Antibody Fv variants against a putative Se/S carrier protein-like domain from Clostridium

The binder covered a mostly helical surface of the target, a putative Se/S carrier protein-like domain-containing protein from Clostridium. The site combined a patch of leucines with flanking asparagines, charged side chains and a short loop bearing an arginine. Every complex described here was a computer model, and each outcome was predicted from those models, not measured.

Target sequence: METIYIITFHSANNSLLAYKLLKNCRLKVVMIQTPCRLSAGCARSIEVKEKDIDTAVSTIKENSLSIQGIYKKFINPNTRRYDYVEVYY

Starting Fv: VH: EVQLVQSGAEVKKPGASVKVSCKASGYNDTEDLTHWVRQAPGQGLEWIGGILMAVNMAVYRRKFQGRVTMTADTSTSTVYMELSSLRSEDTAVYYCARDEDDIDMAVWGQGTLVTVSS VL: DVQVTQSPSSLSASVGDRVTITCRSSQSLLSGTGINNLSWYLHKPGKAPQLLIYEASNRASGVPDRFSGSGSGTDFTLTISSLQPEDFATYYCMQAYAMPLTFGQGTKVEIK

The predicted pose of the binder on its target:
């Protein structure tokens, strides 16, 4: 099963631009509502499959879009709910 | 079909700036990227950057970062590219090119010759 | 940056010839959606570039059947099955898997 990453952004405009760039690169990405655990009020984040995470992060960073955070998504075996661990690129 | 019409040829001195316009006619999807590509004499095609009209935000190739600014005016369906601190090696034909959905650079403008000479 | 390199840089051919142009990428262009993000353009002096092939193998609207694209990953080919007088031009591949978008150096197809 392929690992899922979540990229969070400082603004809705940043997330929309990043999403469009990544979709145009044919990356396997989904715009999602930012999980409450990761942000108190941010509207949107991008889910990225493991195959595409390196390209996605490099595309966003090399085009001077700032990333708020990058997280691995997993099912917590104790709660059986999604949980997140921050990762660094 | 979308058609792209660019502003006319420009002659500039080194150190000046140039602003080229690209007006879209027909169906205008502000969430399709508009790219700028140039070709210097005897050279191949070079991507400069792209703009998303819906949010008036652009991304630039690193070599142009700091010298190029792209802006959009959704009310006129026009994008602009401004290149500053011009050098003789910036002499080129500058094209705008627009995505159509998932088709990269499907539609191109006619090109704008920018000549930089002393 | 992802680099794409075309071969040959130029070629001479006659009307009716089968022409092949290759494009090699420094990394795979196959995305997580299963799409090879490689396009081919035709460019004649004094005219805007024209899209021929997108996503490695799809012909753009209005492009004649004699143009075809193939390949996956790092190796791609544009084929012109029977060269016509209007096909003498410079051809470019372009990768759009990763930014910056990058073009090959071009292949000039000249009349023999």
């Amino acid at each position: 099963m392929e690992t899922i990453y979540i990229i969070t952004f400082h603004s809705a405009n940043n997330s929309l631009l990043a999403y469009k760039l990544l979709k145009n690169c044919r990356l396997k990405v989904v715009m999602i509502q930012t999980p409450c655990r990761l942000s108190a009020g941010c509207a949107r984040s991008i889910e990225v499959k493991e195959k595409d995470i390196d390209t996605a992060v490099s595309t966003i960073k090399e085009n001077s879009l700032s990333i708020q955070g990058i997280y691995k998504k997993f099912i917590n075996p104790n709660t059986r709910r999604y949980d997140y661990v921050e990762v660094y690129y | 079909e979308v058609q792209l019409v660019q502003s006319g040829a420009e002659v500039k001195k080194p150190g000046a700036s140039v602003k080229v316009s690209c007006k879209a006619s027909g169906y205008n999807d502000t969430e399709d990227l508009t790219h700028w590509v140039r070709q210097a004499p005897g050279q191949g095609l070079e991507w400069i950057g792209g703009i998303l009209m819906a949010v008036n935000m652009a991304v630039y190739r690193r070599k142009f970062q700091g010298r190029v600014t792209m802006t959009a005016d959704t009310s006129t369906s026009t994008v602009y590219m401004e290149l500053s601190s011009l050098r003789s090696e910036d002499t080129a034909v500058y094209y705008c090119a627009r995505d159509e959905d998932d088709i990269d650079m499907a539609v191109w403008g006619q090109g704008t010759l920018v000549t930089v000479s002393s | 940056d992802v680099q794409v390199t075309q071969s040959p840089s130029s070629l001479s051919a006659s009307v009716g010839d089968r022409v092949t142009i290759t494009c090699r990428s420094s990394q795979s262009l196959l995305s997580g959606t299963g799409i090879n993000n490689l396009s081919w353009y035709l460019h004649k002096p004094g005219k805007a570039p024209q899209l021929l092939i997108y996503e490695a193998s799809n012909r753009a609207s209005g492009v004649p059947d004699r143009f075809s694209g193939s390949g996956s990953g790092t190796d791609f080919t544009l084929t012109i099955s029977s060269l016509q007088p209007e096909d003498f031009a410079t051809y470019y591949c372009m990768q759009a898997y990763a930014m910056p978008l990058t073009f090959g150096q071009g292949t000039k197809v000249e009349i023999k």

Binder residues carry the prefix H: for the heavy chain or L: for the light chain, and target residues have no prefix. Numbering runs sequentially along each chain and follows no antibody scheme. Each step was built on and compared with the current lead, initially the starting Fv.

Step 1. L:I35W replaced a CDR-L1 isoleucine that rested against R26 in the target's loop. The edit was expected to hurt, and the starting Fv remained the lead. The variant could not be placed reliably on the target, so its contacts were unknown, although an indole may have been too bulky for the space beside R26.

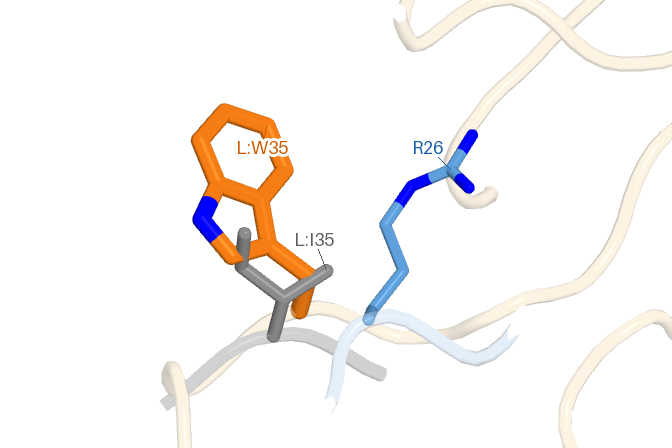
L:I35W beside R26, with the old side chain in gray, the new one in orange and the target in blue. The close-ups each come from a single predicted structure, whose polar contacts are dashed; some don't hold up in repeat predictions, and the text doesn't count them.

Step 2. L:Y97R changed a CDR-L3 tyrosine that lay against L27 and T55 and hydrogen-bonded to D52 and T55. This was expected to help, and the variant became the current lead. The arginine gave up those contacts for a hydrogen bond to the backbone of C25. Elsewhere, H:L33 left L21, L:S31 left L27, and the salt bridge from H:R62 to E62 disappeared. A long, flexible donor may suit the C25 carbonyl, but given these losses the contacts did not fully explain the gain.

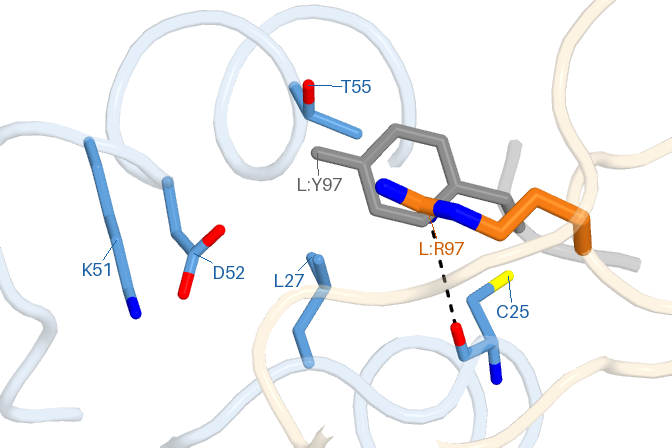
L:Y97R with target residues C25, L27, K51, D52 and T55.

Step 3. H:D104P removed a CDR-H3 aspartate that formed a salt bridge with R26, while L:G32T added a side chain to a CDR-L1 glycine whose backbone hydrogen-bonded to K51. Together they were expected to help greatly, and both were carried forward. The proline only grazed R26, whereas the threonine lay against K51 and D52 and hydrogen-bonded to the latter. H:M57 also reached N14, and L:N37 lost its bond to the C25 backbone. The threonine's contacts or a stiffer CDR-H3 could have outweighed the lost salt bridge, but neither edit was tested alone.

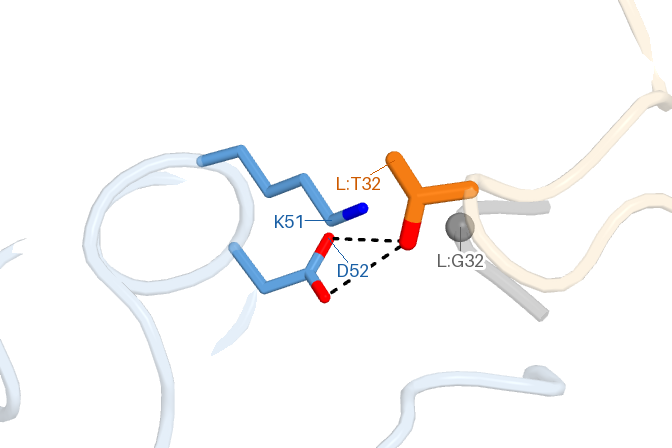
L:G32T next to target residues K51 and D52.

Step 4. H:L52V shortened a CDR-H2 leucine that sat against L16, L17 and K20 on a target helix. It was expected to hurt considerably and was dropped. Of those partners, valine retained only K20. H:E31 lost its backbone hydrogen bond to K20, although it gained contact with L16, as H:V59 did with L17. Valine probably lacked the reach to cover the target's leucines.

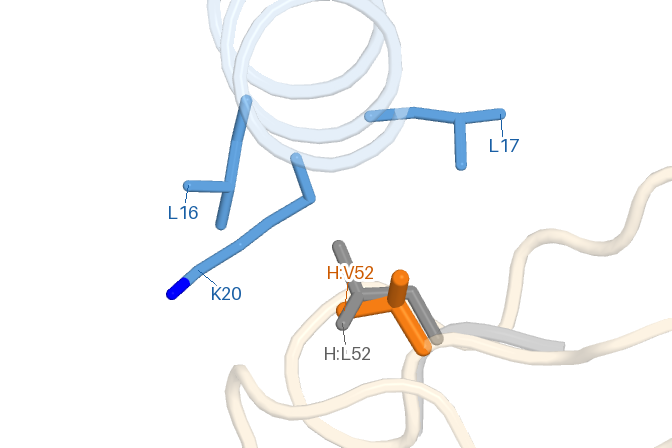
H:L52V facing target residues L16, L17 and K20.

Step 5. H:L33H altered a CDR-H1 leucine in contact with K20, and L:S31Y altered a CDR-L1 serine that touched R26 and hydrogen-bonded to its backbone. The current lead stayed in place, as the pair was expected to hurt severely. Modelling yielded no dependable arrangement of the complex. Either a polar ring near the helix or a large ring near the loop could have been responsible.

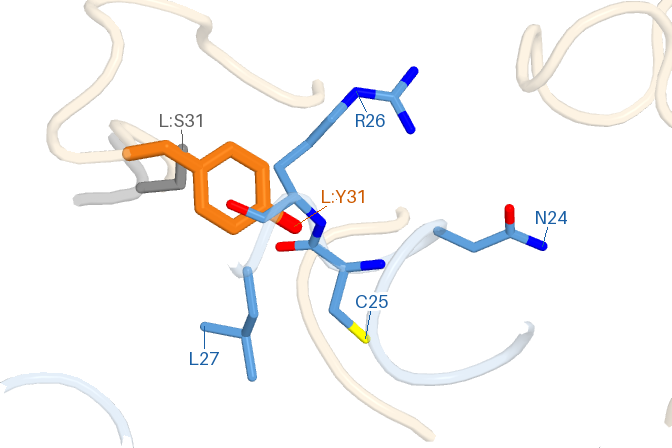
L:S31Y, overlaid on the earlier design's pose, near target residues N24, C25, R26 and L27.

Step 6. H:M57Q exchanged a CDR-H2 methionine lying across N13, N14 and L17 for a polar residue of similar length. This edit was expected to hurt substantially, so methionine was retained. Glutamine still touched L17 and made a hydrogen bond to N14, but no longer rested against N13. The new bond probably did not repay the cost of removing an amide from water and losing the methionine's nonpolar fit.

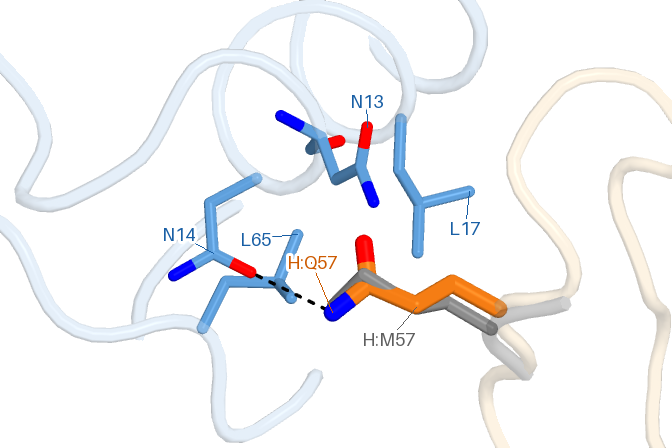
H:M57Q among target residues N13, N14, L17 and L65.

Step 7. H:L33H, at the leucine touching K20, was now paired with L:T32I, at the threonine that contacted K51 and hydrogen-bonded to D52. The combination was expected to hurt greatly, and neither edit was kept. The binder's position on the target was uncertain. The histidine shared with step 5 was a plausible cause, but isoleucine also removed the hydroxyl that had bonded to D52.

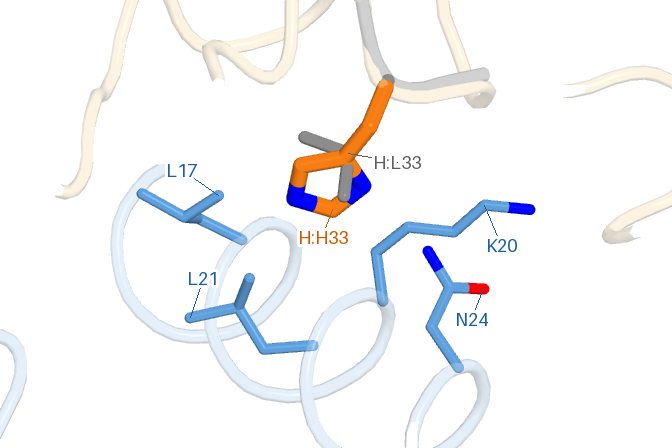
H:L33H, superimposed on the earlier design's pose, with target residues L17, K20, L21 and N24.

Step 8. H:N56D changed a CDR-H2 asparagine with no consistent target partner. Alongside it, L:T33S trimmed a CDR-L1 threonine that touched K28 and hydrogen-bonded to the R26 backbone. The pair was expected to make little difference, and the current lead was unchanged. The aspartate likewise found no lasting partner, and serine preserved both of the threonine's interactions, which suggested that the methyl group contributed little.

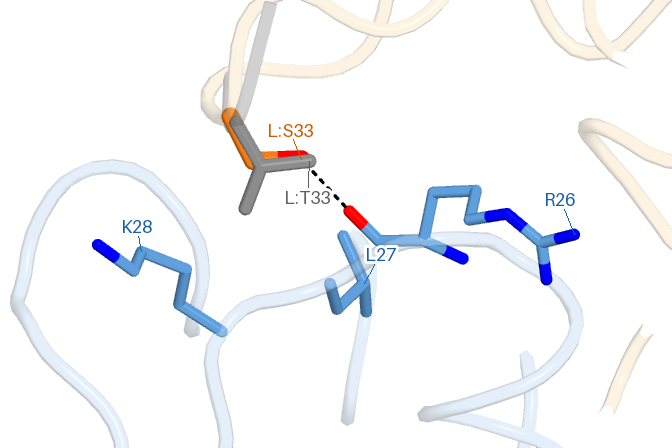
L:T33S alongside target residues R26, L27 and K28.

Step 9. H:L33Q and L:T32Q put glutamine in place of the leucine beside K20 and the threonine beside K51 and D52. These edits were expected to hurt markedly and were set aside. The binder adopted a different orientation, in which H:Q33 still met K20 but L:Q32 hydrogen-bonded to S58 and E62. The new bonds apparently did not compensate for the rearrangement, which could not be traced to either edit alone.

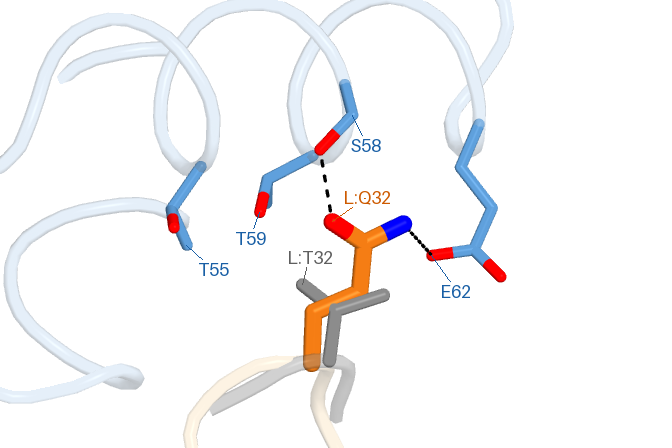
L:T32Q, with the old binder overlaid on the new pose, near target residues T55, S58, T59 and E62.

Step 10. L:T32H and L:T33Y introduced aromatic rings at neighbouring CDR-L1 positions. The first threonine had engaged K51 and D52, and the second K28 and the R26 backbone. The pair was expected to help and was carried into the current lead. Histidine lay against K51 and hydrogen-bonded to its backbone, while tyrosine spanned K28, K51 and D52 and took over the hydrogen bond to D52. Both L:S31 and the replaced L:T33 lost their bonds to the R26 backbone. The rings may have succeeded jointly by covering the lysines' aliphatic stems while still offering polar groups.

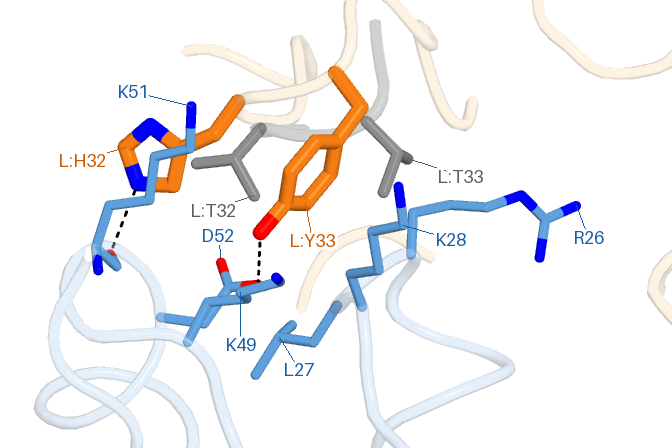
L:T32H and L:T33Y with target residues including R26, K28, K51 and D52.

Step 11. H:L33V shortened the CDR-H1 leucine, which by then only brushed L17, L21 and N24. The edit was expected to hurt severely, and leucine stayed. No trustworthy binding geometry emerged. The leucine's faint contacts did not explain so large an effect; it may instead have supported the shape of the binding loops. That reading also fitted the histidine and glutamine variants, although only valine was tested alone.

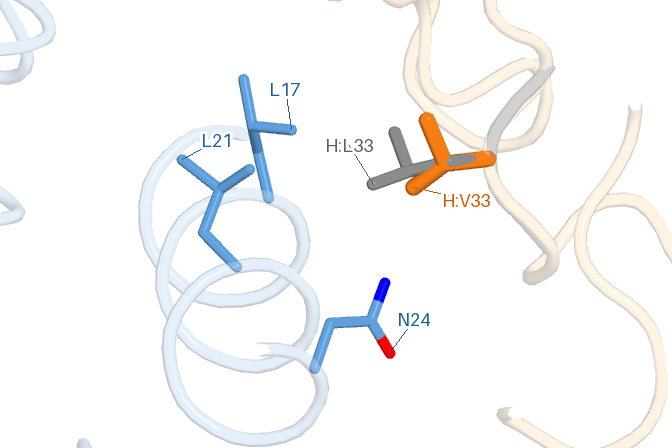
H:L33V, placed on the earlier design's pose, near target residues L17, L21 and N24.

Step 12. H:V59N replaced a CDR-H2 valine touching L21 and N63, and L:I35D replaced the isoleucine against R26. In combination they were expected to hurt considerably, leaving the current lead as it was. Both new residues kept those partners, and the asparagine added a hydrogen bond to N63, but the aspartate formed no salt bridge with R26. Burying polar groups in place of nonpolar ones was probably costly at one or both sites.

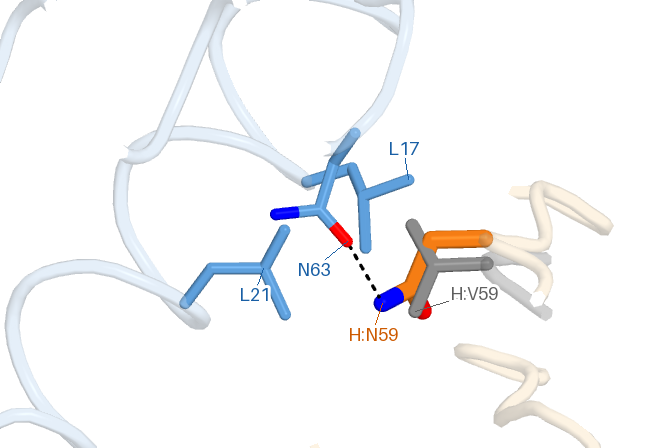
H:V59N beside target residues L17, L21 and N63.

Step 13. L:S31D changed a serine that now made only marginal contact with R26, and L:R97I removed the arginine bonded to the C25 backbone. The two were expected to hurt greatly and were not retained. The complex was too uncertain for contacts to be assigned. Isoleucine's side chain cannot donate the arginine's hydrogen bond, which offered one explanation, although the added aspartate could also have contributed.

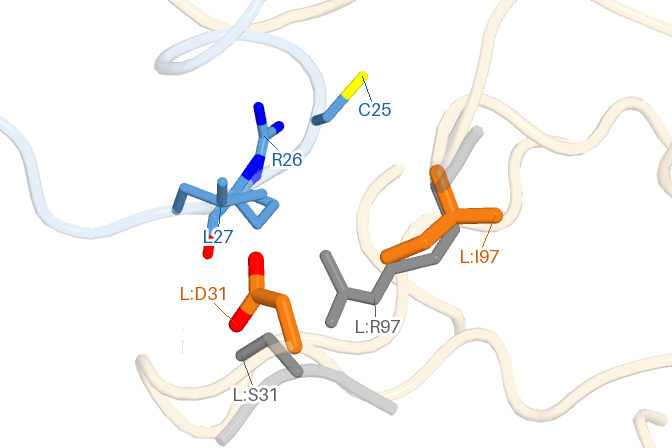
L:S31D and L:R97I, overlaid on the earlier design's pose, with target residues C25, R26 and L27.

Step 14. H:V59I enlarged the valine against L21 and N63, while L:R97L replaced the arginine that reached the C25 backbone. This pairing was expected to hurt substantially, and both edits were dropped. Isoleucine added contact with L17, and L:H32 gained a hydrogen bond to D52, but leucine scarcely reached C25. L:N37 lost its hold on N24 and R26, and H:M57 left N14. Weaker anchoring around the target's loop was a plausible cause, though the two edits' effects could not be separated.

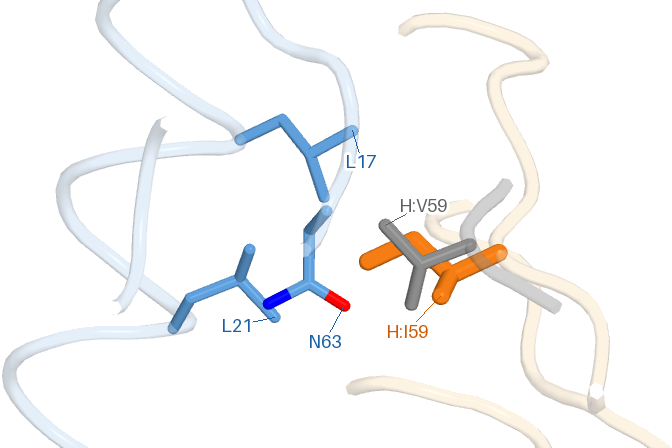
H:V59I with target residues L17, L21 and N63.

Step 15. H:L52Y and L:R97W placed large aromatic side chains at the leucine covering L16, L17 and K20 and at the arginine bonded to C25. They were expected to hurt severely, so the current lead was kept. The models did not settle on a credible complex. Crowding at either site, or loss of the bond to C25, could have accounted for this.

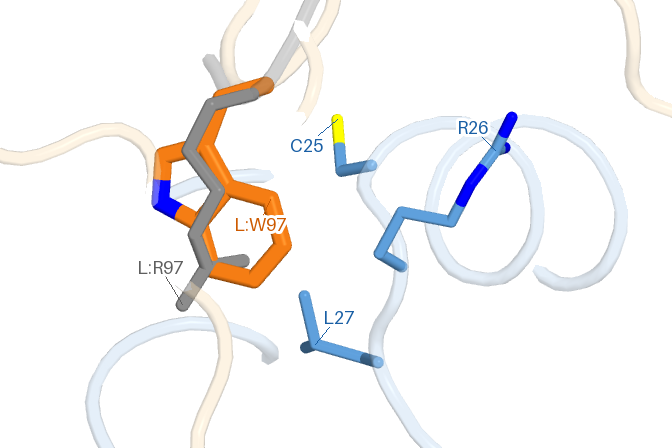
L:R97W, superimposed on the earlier design's pose, near target residues C25, R26 and L27.

The best design overall was the lead from step 10, which carried H:D104P, L:G32H, L:T33Y and L:Y97R relative to the start. It was predicted to bind far better than the starting Fv, and its interface was modelled with confidence.

Final Fv: VH: EVQLVQSGAEVKKPGASVKVSCKASGYNDTEDLTHWVRQAPGQGLEWIGGILMAVNMAVYRRKFQGRVTMTADTSTSTVYMELSSLRSEDTAVYYCARDEDDIPMAVWGQGTLVTVSS VL: DVQVTQSPSSLSASVGDRVTITCRSSQSLLSHYGINNLSWYLHKPGKAPQLLIYEASNRASGVPDRFSGSGSGTDFTLTISSLQPEDFATYYCMQARAMPLTFGQGTKVEIK

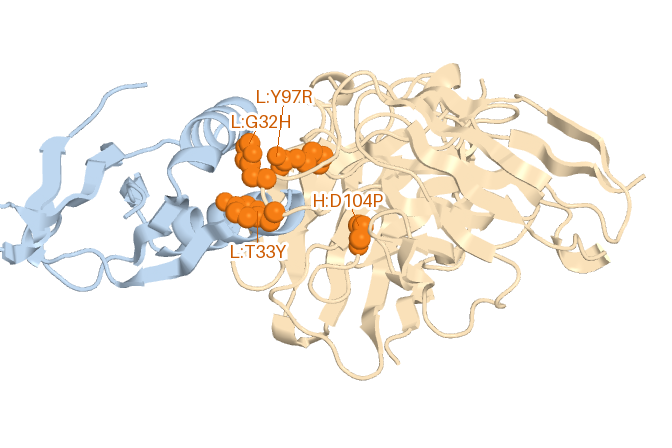
The whole final complex, with the target in pale blue, the binder in pale orange and side chains that differ from the start as orange spheres.

On the helical face, the predictions favored nonpolar side chains of closely matched size: H:L52 over L16, L17 and K20, and H:M57 over N13, N14 and L17. H:V55 covered N13 and L16, while H:V59 and L:M99 covered L21 and N63. H:L33 was preferred despite its sparse contacts.

Around the loop, the favored design relied more on polar groups. L:R97 bonded to the C25 backbone, H:D99 and L:N37 bonded to N24, and H:D102 formed a salt bridge with K23. R26 met both the charge of L:E55 and the nonpolar surface of L:I35. Toward K28, K51 and D52, the predictions favored a pair of rings able to hydrogen-bond, L:H32 and L:Y33.

Single edits argued against shortening H:L33 or H:L52 to valine, putting an amide in place of H:M57, or enlarging L:I35 to tryptophan. Hydrophobic replacements for L:R97 were also disfavored, although each came with another edit. In these predictions, an extra hydrogen bond did not make up for giving away a well-fitted nonpolar side chain on the leucine patch.